Fitting a minibinder to a Marvinbryantia zinc ribbon protein

The surface this binder covers on its target, a zinc ribbon domain-containing protein from Marvinbryantia, is a largely hydrophobic helical face beside the exposed edge of a beta strand. The 86-residue starting design lays two helices and a three-stranded sheet across it. All structures and outcomes here are computed, and none has been measured.

Target sequence: MIVCPYCGLTLRPRKRQDGFMYCPTGRMRRDSPCSEVRIRKDVAEQTLVELVRTQAQLLVKAEQMLKEKKSKPKKSRDVGSMRAEIRRLELSAAAAELEVQELVEDDSQRKYGEVFGIKEYLHLERFDKTVMASLIESAKVMGEDRLEVTWKHQDVYEKILGEMQG

Starting binder: NEEIERLRKLMLELVKELESKSTSPEEREELFDLLIEVTILLFFEAKKSGNENLEPFFLVPLPTSDGDFYVRIIMKGNKFTVYIIR

Modelled complex:
Amino acid sequence: MIVCPYCGLTLRPRKRQDGFMYCPTGRMRRDSPCSEVRIRKDVAEQTLVELVRTQAQLLVKAEQMLKEKKSKPKKSRDVGSMRAEIRRLELSAAAAELEVQELVEDDSQRKYGEVFGIKEYLHLERFDKTVMASLIESAKVMGEDRLEVTWKHQDVYEKILGEMQG
Amino acid sequence: NEEIERLRKLMLELVKELESKSTSPEEREELFDLLIEVTILLFFEAKKSGNENLEPFFLVPLPTSDGDFYVRIIMKGNKFTVYIIR
Repeated sequence: MIVCPYCGLTLRPRKRQDGFMYCPTGRMRRDSPCSEVRIRKDVAEQTLVELVRTQAQLLVKAEQMLKEKKSKPKKSRDVGSMRAEIRRLELSAAAAELEVQELVEDDSQRKYGEVFGIKEYLHLERFDKTVMASLIESAKVMGEDRLEVTWKHQDVYEKILGEMQG
Repeated sequence: NEEIERLRKLMLELVKELESKSTSPEEREELFDLLIEVTILLFFEAKKSGNENLEPFFLVPLPTSDGDFYVRIIMKGNKFTVYIIR
């Protein structure tokens, strides 16, 4: 799942216990780009945890915001002027997105439960190989500080918003 | 596109506050909730205006044993580009 972008092999730690995972091909082929592929294990694993939890948070919040648009906007807690600006923008967006809201509400629980099940992971704190394998197709290590993550499912927000108009 | 620019500016301000060492854990939670809301609003505005090149991004704390890392997440379809920032 956490893989080399050049050869596709799963990264593995080495005996040295330096906290990194490496492309296995890179050990045998120093002239290959694989030889430069490594990432800290704790960083890579926790990044995937944060991605899953963030996606779940986005879904839950999007559903809450759509439900609130059907009722009068609630007073939100202020963090200075930032929350006031967000509330103004929410009201503007709500006026424009009524049709999308109705489609999401009619179908949202079935589609999300069947495709992602990601709401289950709203409070995910630890890396779990089984959970990650159920959600993530691959995480390509493009550098020590860069991942390219492909989900097994379509982006949740593309489903909520439907296909692009036009 | 005026709404999109306002949301981007707000997103950057939220990220700046989240990066601040003086931000308490409680403030950080509130700022992150706001960042989630702004991200969703950006998705709605991008669809409404037909702007295809809006790639919303997050900056989230990454807890590690040796310091504060952050991840910038750029979402495009089912493919996410993640930058890890020290």

At the outset, the binder's first helix rests near the target's Met82 and Leu89, and its second crosses the target's Leu58, Lys61 and Met65. Its third strand forms backbone hydrogen bonds along the target's Asp145 to Val149. Each mutant is made from the best design so far and compared with it, and every substitution is in the binder.

1. What comes of changing arginine 6 to lysine, phenylalanine 58 to tryptophan and threonine 81 to arginine? Result: The predicted effect is negative, and the mutant has no reliable modelled placement. The binder's Phe58 had rested on the target's Thr54 and Leu58, where a larger ring may be hard to fit. With no new contacts to inspect, however, the cause stays open.

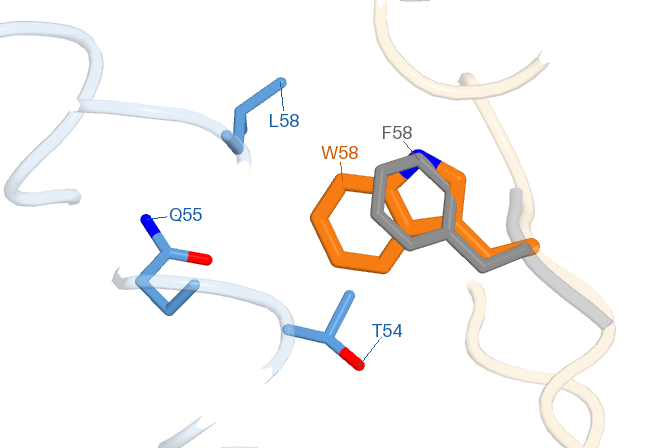
Phenylalanine 58 to tryptophan near target Thr54, Gln55 and Leu58, with the old side chain gray, the new one orange and target residues blue. These views use one predicted model apiece and draw its polar contacts as dashes; the text counts only contacts that most of the models share.

2. How does the design take phenylalanine 44 to alanine with phenylalanine 58 to valine? Result: The predicted effect is neutral. Ala44 gives up packing on the target's Leu66 and Glu97, while its backbone hydrogen-bonds to target Gln165. Val58 keeps the target's Thr54 but not its Leu58. Losing both rings is tolerated in this setting, and the starting design stays.

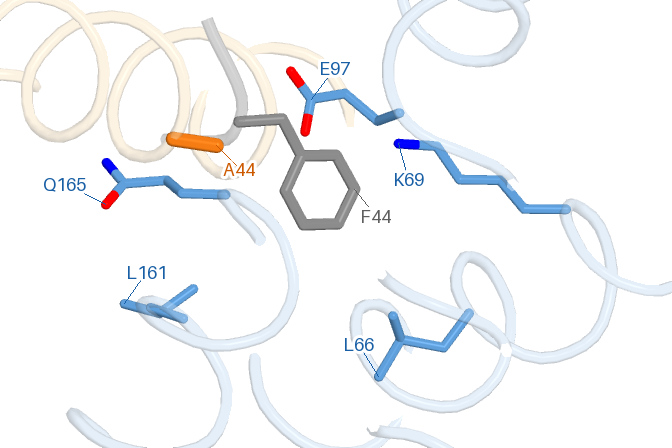
Phenylalanine 44 to alanine, with target Leu66, Glu97 and Gln165.

3. What about leucine 34 to arginine, isoleucine 40 to valine and valine 82 to isoleucine? Result: This set has a positive predicted effect and becomes the best design so far. Arg34 drops leucine's contacts with the target's Val79 and Ile86, and Val40 keeps target Lys61, Ala62 and Met65 while losing Leu58. Ile82 retains the target's Thr47 and Leu51 and the backbone bond to its Leu147. The binder shifts, losing contacts on its first helix as Phe44 gains target Met164 and Phe80 gains target Val149. Ile82's extra carbon may fill its hydrophobic site more snugly, but the credit cannot be divided.

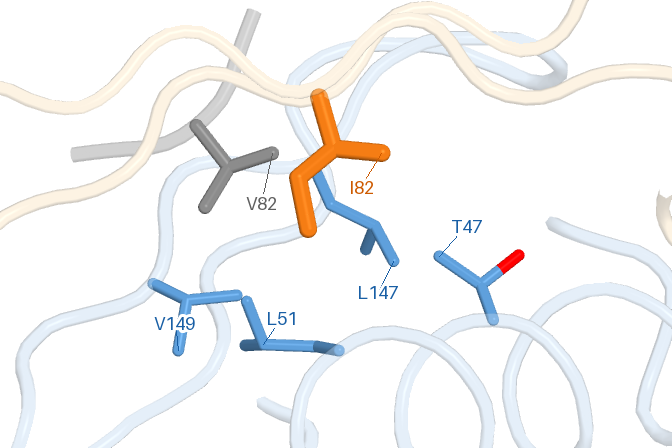
Valine 82 to isoleucine among target Thr47, Leu51, Leu147 and Val149.

4. What happens with arginine 6 to methionine and valine 60 to phenylalanine? Result: Here the predicted effect is negative. Position 6 has no lasting target contact before or after, and Phe60 meets the target's Glu50 just as valine did. The binder moves, its Val71 leaving target Thr47 and its Phe80 leaving target Val149, though contacts form elsewhere. The bulkier ring may be nudging the sheet aside.

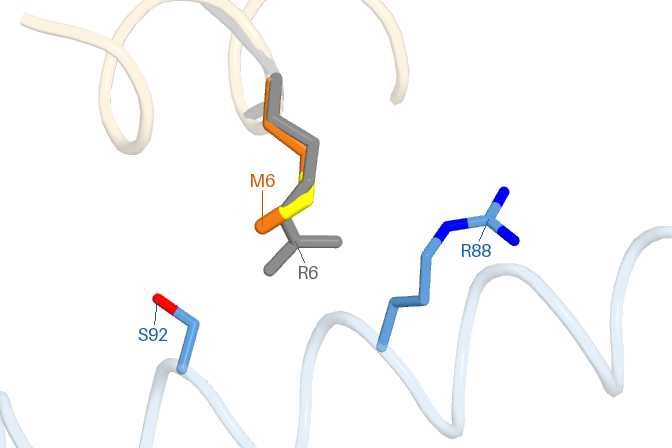
Arginine 6 to methionine near target Arg88 and Ser92, with the old binder overlaid on the new pose.

5. How do arginine 6 to lysine, lysine 47 to phenylalanine and isoleucine 84 to phenylalanine fare? Result: Their predicted effect is negative. Lys6 stays off the target, and Phe47 trades the target's Gln165 for its Leu161 and Met164. Phe84 keeps isoleucine's contacts and extends to target Ile39, Thr47, Arg146 and Leu147. Yet the binder shifts, and Val71 and Phe80 lose the same partners as in mutant 4. A side chain that touches more of the target need not improve the overall fit.

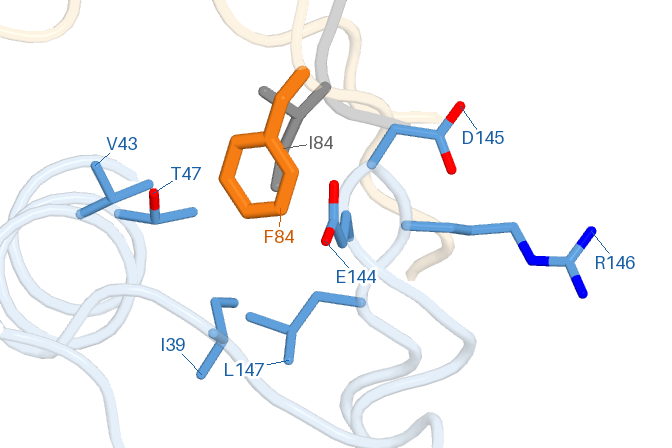
Isoleucine 84 to phenylalanine, with target Ile39, Val43, Thr47 and Leu147.

6. What follows from phenylalanine 44 to aspartate, isoleucine 82 to valine and tyrosine 83 to phenylalanine? Result: The combination is negative in its predicted effect. Asp44 forms a salt bridge with the target's Lys69 and keeps its Met164, but loses its Leu161. Val82 no longer reaches target Leu51, while Phe83 lies on target Arg146 as tyrosine did. Thinner packing and a charge beside a hydrophobic patch plausibly outweigh the salt bridge.

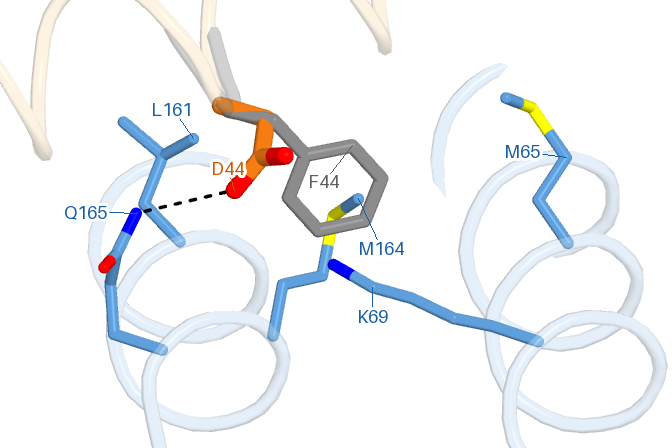
Phenylalanine 44 to aspartate, with target Lys69, Leu161 and Met164.

7. What do leucine 62 to phenylalanine and phenylalanine 80 to arginine do? Result: The predicted effect is neutral, so neither is kept. Phe62 holds the target's Gln46 and exchanges its Thr47 for Glu50. Arg80 loses side-chain packing on target Val149, but still lies against Leu51 and Trp151, hydrogen-bonds to Gln55 and forms a salt bridge with Asp155. Arginine's long hydrocarbon stem and charged tip may together stand in for the ring.

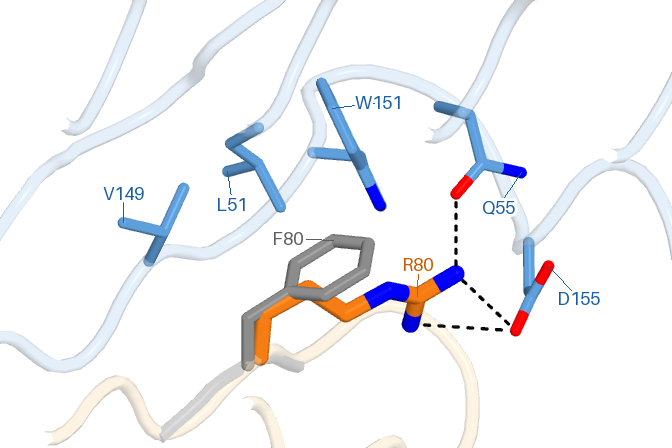
Phenylalanine 80 to arginine among target Leu51, Gln55, Trp151 and Asp155, with the old binder overlaid on the new pose.

8. Where do glutamate 3 to tyrosine, phenylalanine 43 to histidine and lysine 79 to serine lead? Result: The predicted effect is again neutral, and the best design so far stands. Tyr3 finds the target's Met82 and Ile86, where glutamate had no stable partner. His43 adds a hydrogen bond to target Tyr157 but loses Leu161. Ser79, like lysine, only grazes the target's strand. As the binder resettles, gains and losses appear to cancel.

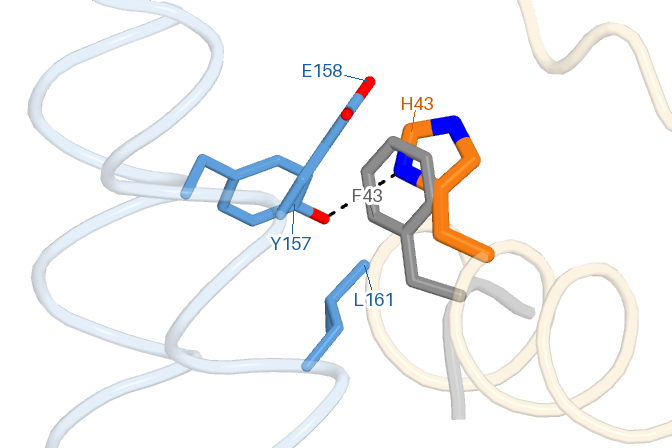
Phenylalanine 43 to histidine beside target Tyr157, Glu158 and Leu161.

9. What if glutamate 45 goes to isoleucine, lysine 47 to phenylalanine and phenylalanine 80 to isoleucine? Result: The prediction is for a negative effect. Ile45 picks up the target's Val100, and Phe47 again moves onto its Leu161 and Met164. Ile80 keeps its backbone bond and target Trp151, but stops packing on Leu51, Gln55 and Val149. In the shifted complex, the binder's Asn78 also loses its hydrogen bonds to target Trp151. A shorter, branched residue at 80 may leave this end of the strand poorly supported.

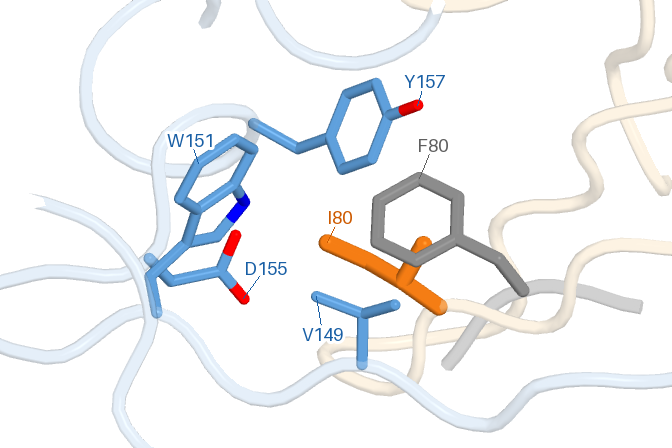
Phenylalanine 80 to isoleucine near target Val149 and Trp151, with the old binder overlaid on the new pose.

10. How about arginine 6 to glutamine with phenylalanine 58 to isoleucine? Result: A neutral predicted effect leaves the best design so far in place. Neither residue at 6 holds on to the target. Ile58 keeps the target's Thr54 and loses its Leu58, as valine did in mutant 2. The binder moves, but a smaller hydrophobic residue again seems adequate here.

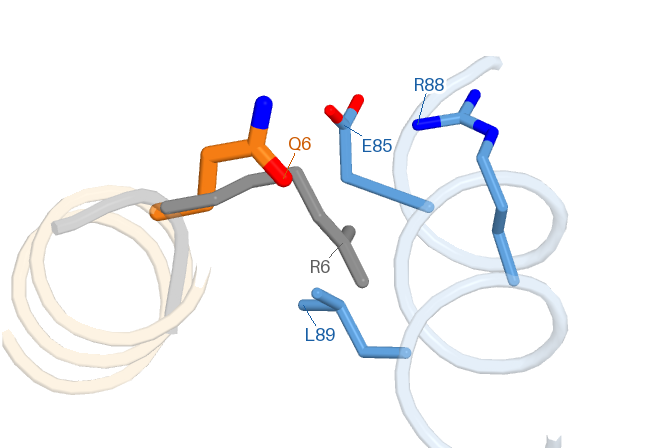
Arginine 6 to glutamine near target Glu85, Arg88 and Leu89, with the old binder overlaid on the new pose.

11. What is the effect of arginine 6 to phenylalanine, glutamate 37 to lysine and leucine 41 to methionine? Result: It is predicted to be negative. Phe6 finds no lasting partner, and Met41 preserves leucine's contact with the target's Met65. Lys37 leaves that methionine for target Lys61 as the binder shifts. Bringing positive charges together is a plausible cost.

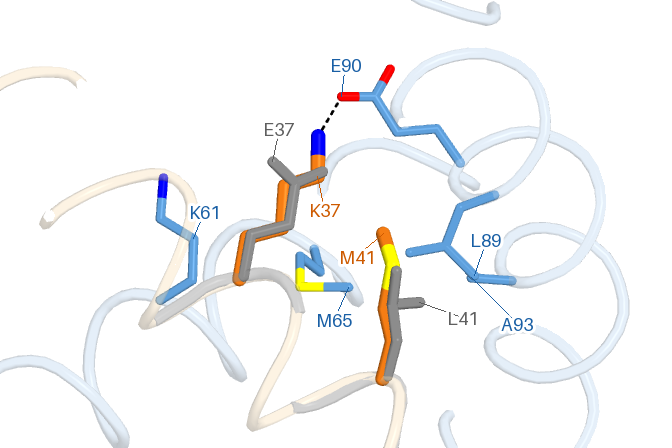
Leucine 41 to methionine and glutamate 37 to lysine near target Lys61 and Met65, with the old binder overlaid on the new pose.

12. And glutamate 37 to lysine paired with leucine 41 to phenylalanine? Result: The predicted effect is negative. Lys37 sits close to the like charge of the target's Lys61, and Phe41 only brushes the Met65 that leucine packed against. The binder's Ile36 and Thr39 come away from target Leu58, although Val40 gains it. Charge repulsion would fit both this mutant and the previous one, but Lys37 is not tested alone.

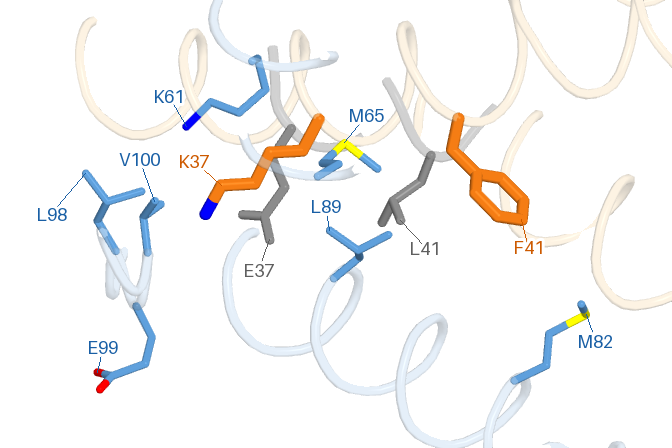
Glutamate 37 to lysine and leucine 41 to phenylalanine, with target Lys61, Met65 and Leu89.

13. What do arginine 6 to tyrosine, glutamate 45 to arginine and phenylalanine 80 to leucine bring? Result: Together they have a strongly negative predicted effect. Tyr6 gains the target's Leu89, and Arg45 forms a salt bridge with its Glu99. Leu80 keeps target Leu51 and Trp151 but no longer packs on Gln55 or Val149, and the binder's Asn78 loses a hydrogen bond to Trp151. The peripheral gains may be pulling the binder out of position as the strand loses support, though the contacts do not fully explain so large a drop.

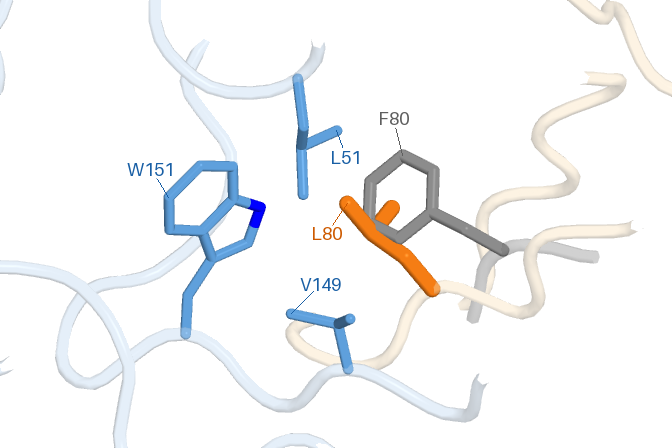
Phenylalanine 80 to leucine among target Leu51, Val149 and Trp151, with the old binder overlaid on the new pose.

14. What becomes of the design with arginine 6 to leucine, isoleucine 36 to valine and isoleucine 82 to glutamate? Result: The predicted effect is strongly negative, with no dependable placement on the target. Ile36 had lain against the target's Gln57, Leu58 and Lys61, and Ile82 against its Thr47 and Leu51. Glu82 is the likeliest cause, since burying a carboxylate in a hydrophobic site strips its water without offering a counter-charge.

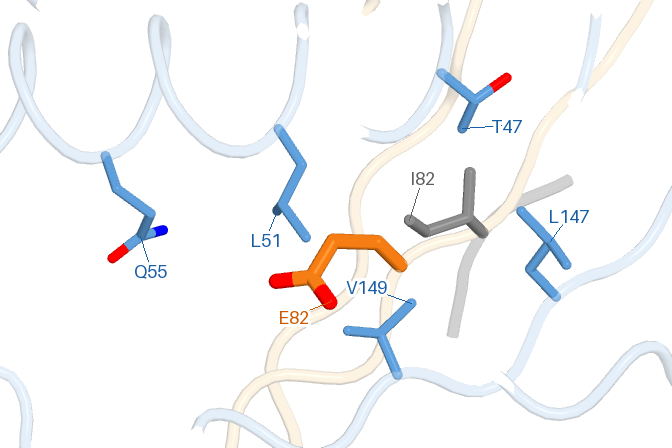
Isoleucine 82 to glutamate among target Thr47, Leu51 and Leu147, with the mutant overlaid on the earlier design's pose.

15. How does the design respond to isoleucine 36 to leucine and lysine 48 to arginine? Result: The predicted effect is positive, making this the best design so far. Leu36 touches the same target residues as isoleucine, Gln57, Leu58 and Lys61, and Arg48 just reaches target Glu99. The binder adjusts, bringing Leu41 onto target Ala93 and Pro63 onto target Glu50, while Lys47 leaves target Gln165. Leucine generally suits a helix better than isoleucine, which may help, but the contacts offer no clear explanation.

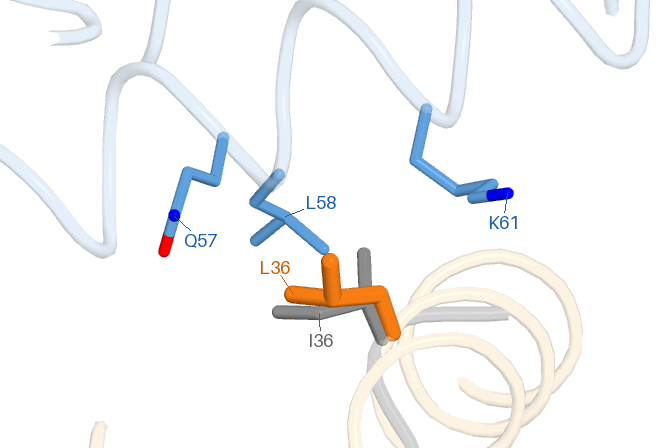
Isoleucine 36 to leucine against target Gln57, Leu58 and Lys61, with the old binder overlaid on the new pose.

16. What results from leucine 7 to tyrosine, glutamate 30 to arginine and lysine 79 to histidine? Result: With a positive predicted effect, all three are carried forward. Neither Tyr7 nor Arg30 has a stable target contact. His79 packs on and hydrogen-bonds to the target's Thr150, which lysine only skimmed. As the binder shifts, Thr81 gains a hydrogen bond to target Glu148 and Met75 meets target Gln55, while Glu37 loses a salt bridge to target Lys61. Closer side-chain pairing across the strands is a reasonable explanation, although His79 is not isolated.

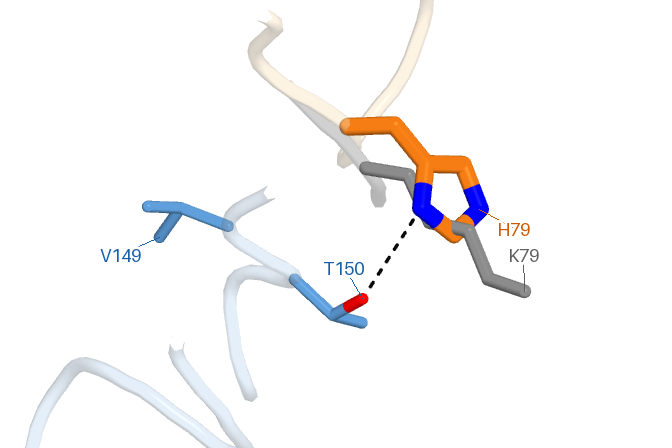
Lysine 79 to histidine beside target Val149 and Thr150.

17. What happens with glutamate 17 to lysine, phenylalanine 44 to alanine and tyrosine 83 to aspartate? Result: The predicted effect is negative. Position 17 stays clear of the target. Ala44 keeps the target's Met164 and gains a backbone bond to its Gln165, but loses its Leu66. Asp83 replaces packing on target Arg146 with a salt bridge, and the binder's Thr81 lets go of target Glu148. Since Ala44 was tolerated in mutant 2, the disturbed strand may matter more, though the surrounding design has changed.

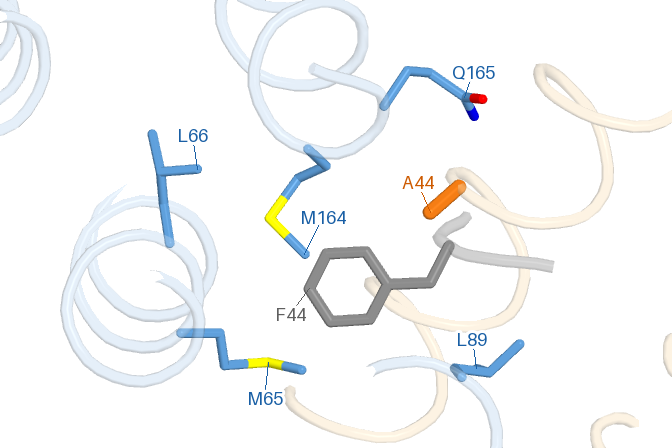
Phenylalanine 44 to alanine, with target Leu66, Met164 and Gln165.

The best design overall is mutant 16, which also carries the substitutions of mutants 3 and 15. It is predicted to be far better than the start, and its modelled interface is a confident one.

Final binder: NEEIERYRKLMLELVKELESKSTSPEERERLFDRLLEVTVLLFFEAKRSGNENLEPFFLVPLPTSDGDFYVRIIMKGNHFTIYIIR

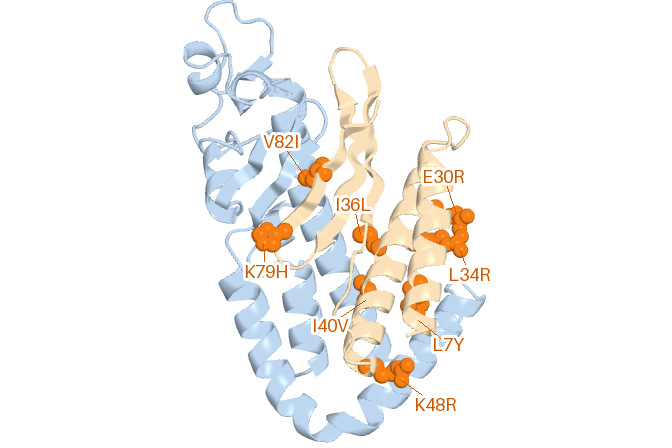
The whole final complex, with the target pale blue, the binder pale orange and side chains that differ from the start as orange spheres.

So what does this target want? The predictions favor a binder strand hydrogen-bonded along the target's edge from Asp145 to Trp151, through binder positions 78, 80, 82 and 84. They favor isoleucine at 82 against the target's Thr47 and Leu51, and isoleucine at 84 against its Val43. Position 80 appears to need enough reach to span target Leu51, Gln55 and Trp151, which phenylalanine provides and arginine can approximate. Between these, His79, Thr81 and Tyr83 meet the target's Thr150, Glu148 and Arg146.

On the second helix, the favored design sets modest hydrophobic residues, Leu36, Val40 and Leu41, against the target's Leu58 to Met65. Its Phe43 and Phe44 cover the patch formed by target Tyr157, Leu161 and Met164. Binder position 58 tolerates smaller hydrophobic residues, and no substitution at 6 appears in an improved mutant.

The predictions disfavor mutants with a charge at 82, lysine at 37 near the target's Lys61, shorter aliphatic residues at 80, aspartate at 44 or 83, or added aromatic bulk at 41, 47, 58, 60 or 84. Each of these comes with other substitutions, so the warnings are inferences. Across the series, the predictions favor preserving the strand pairing and its hydrophobic packing over adding contacts at the rim.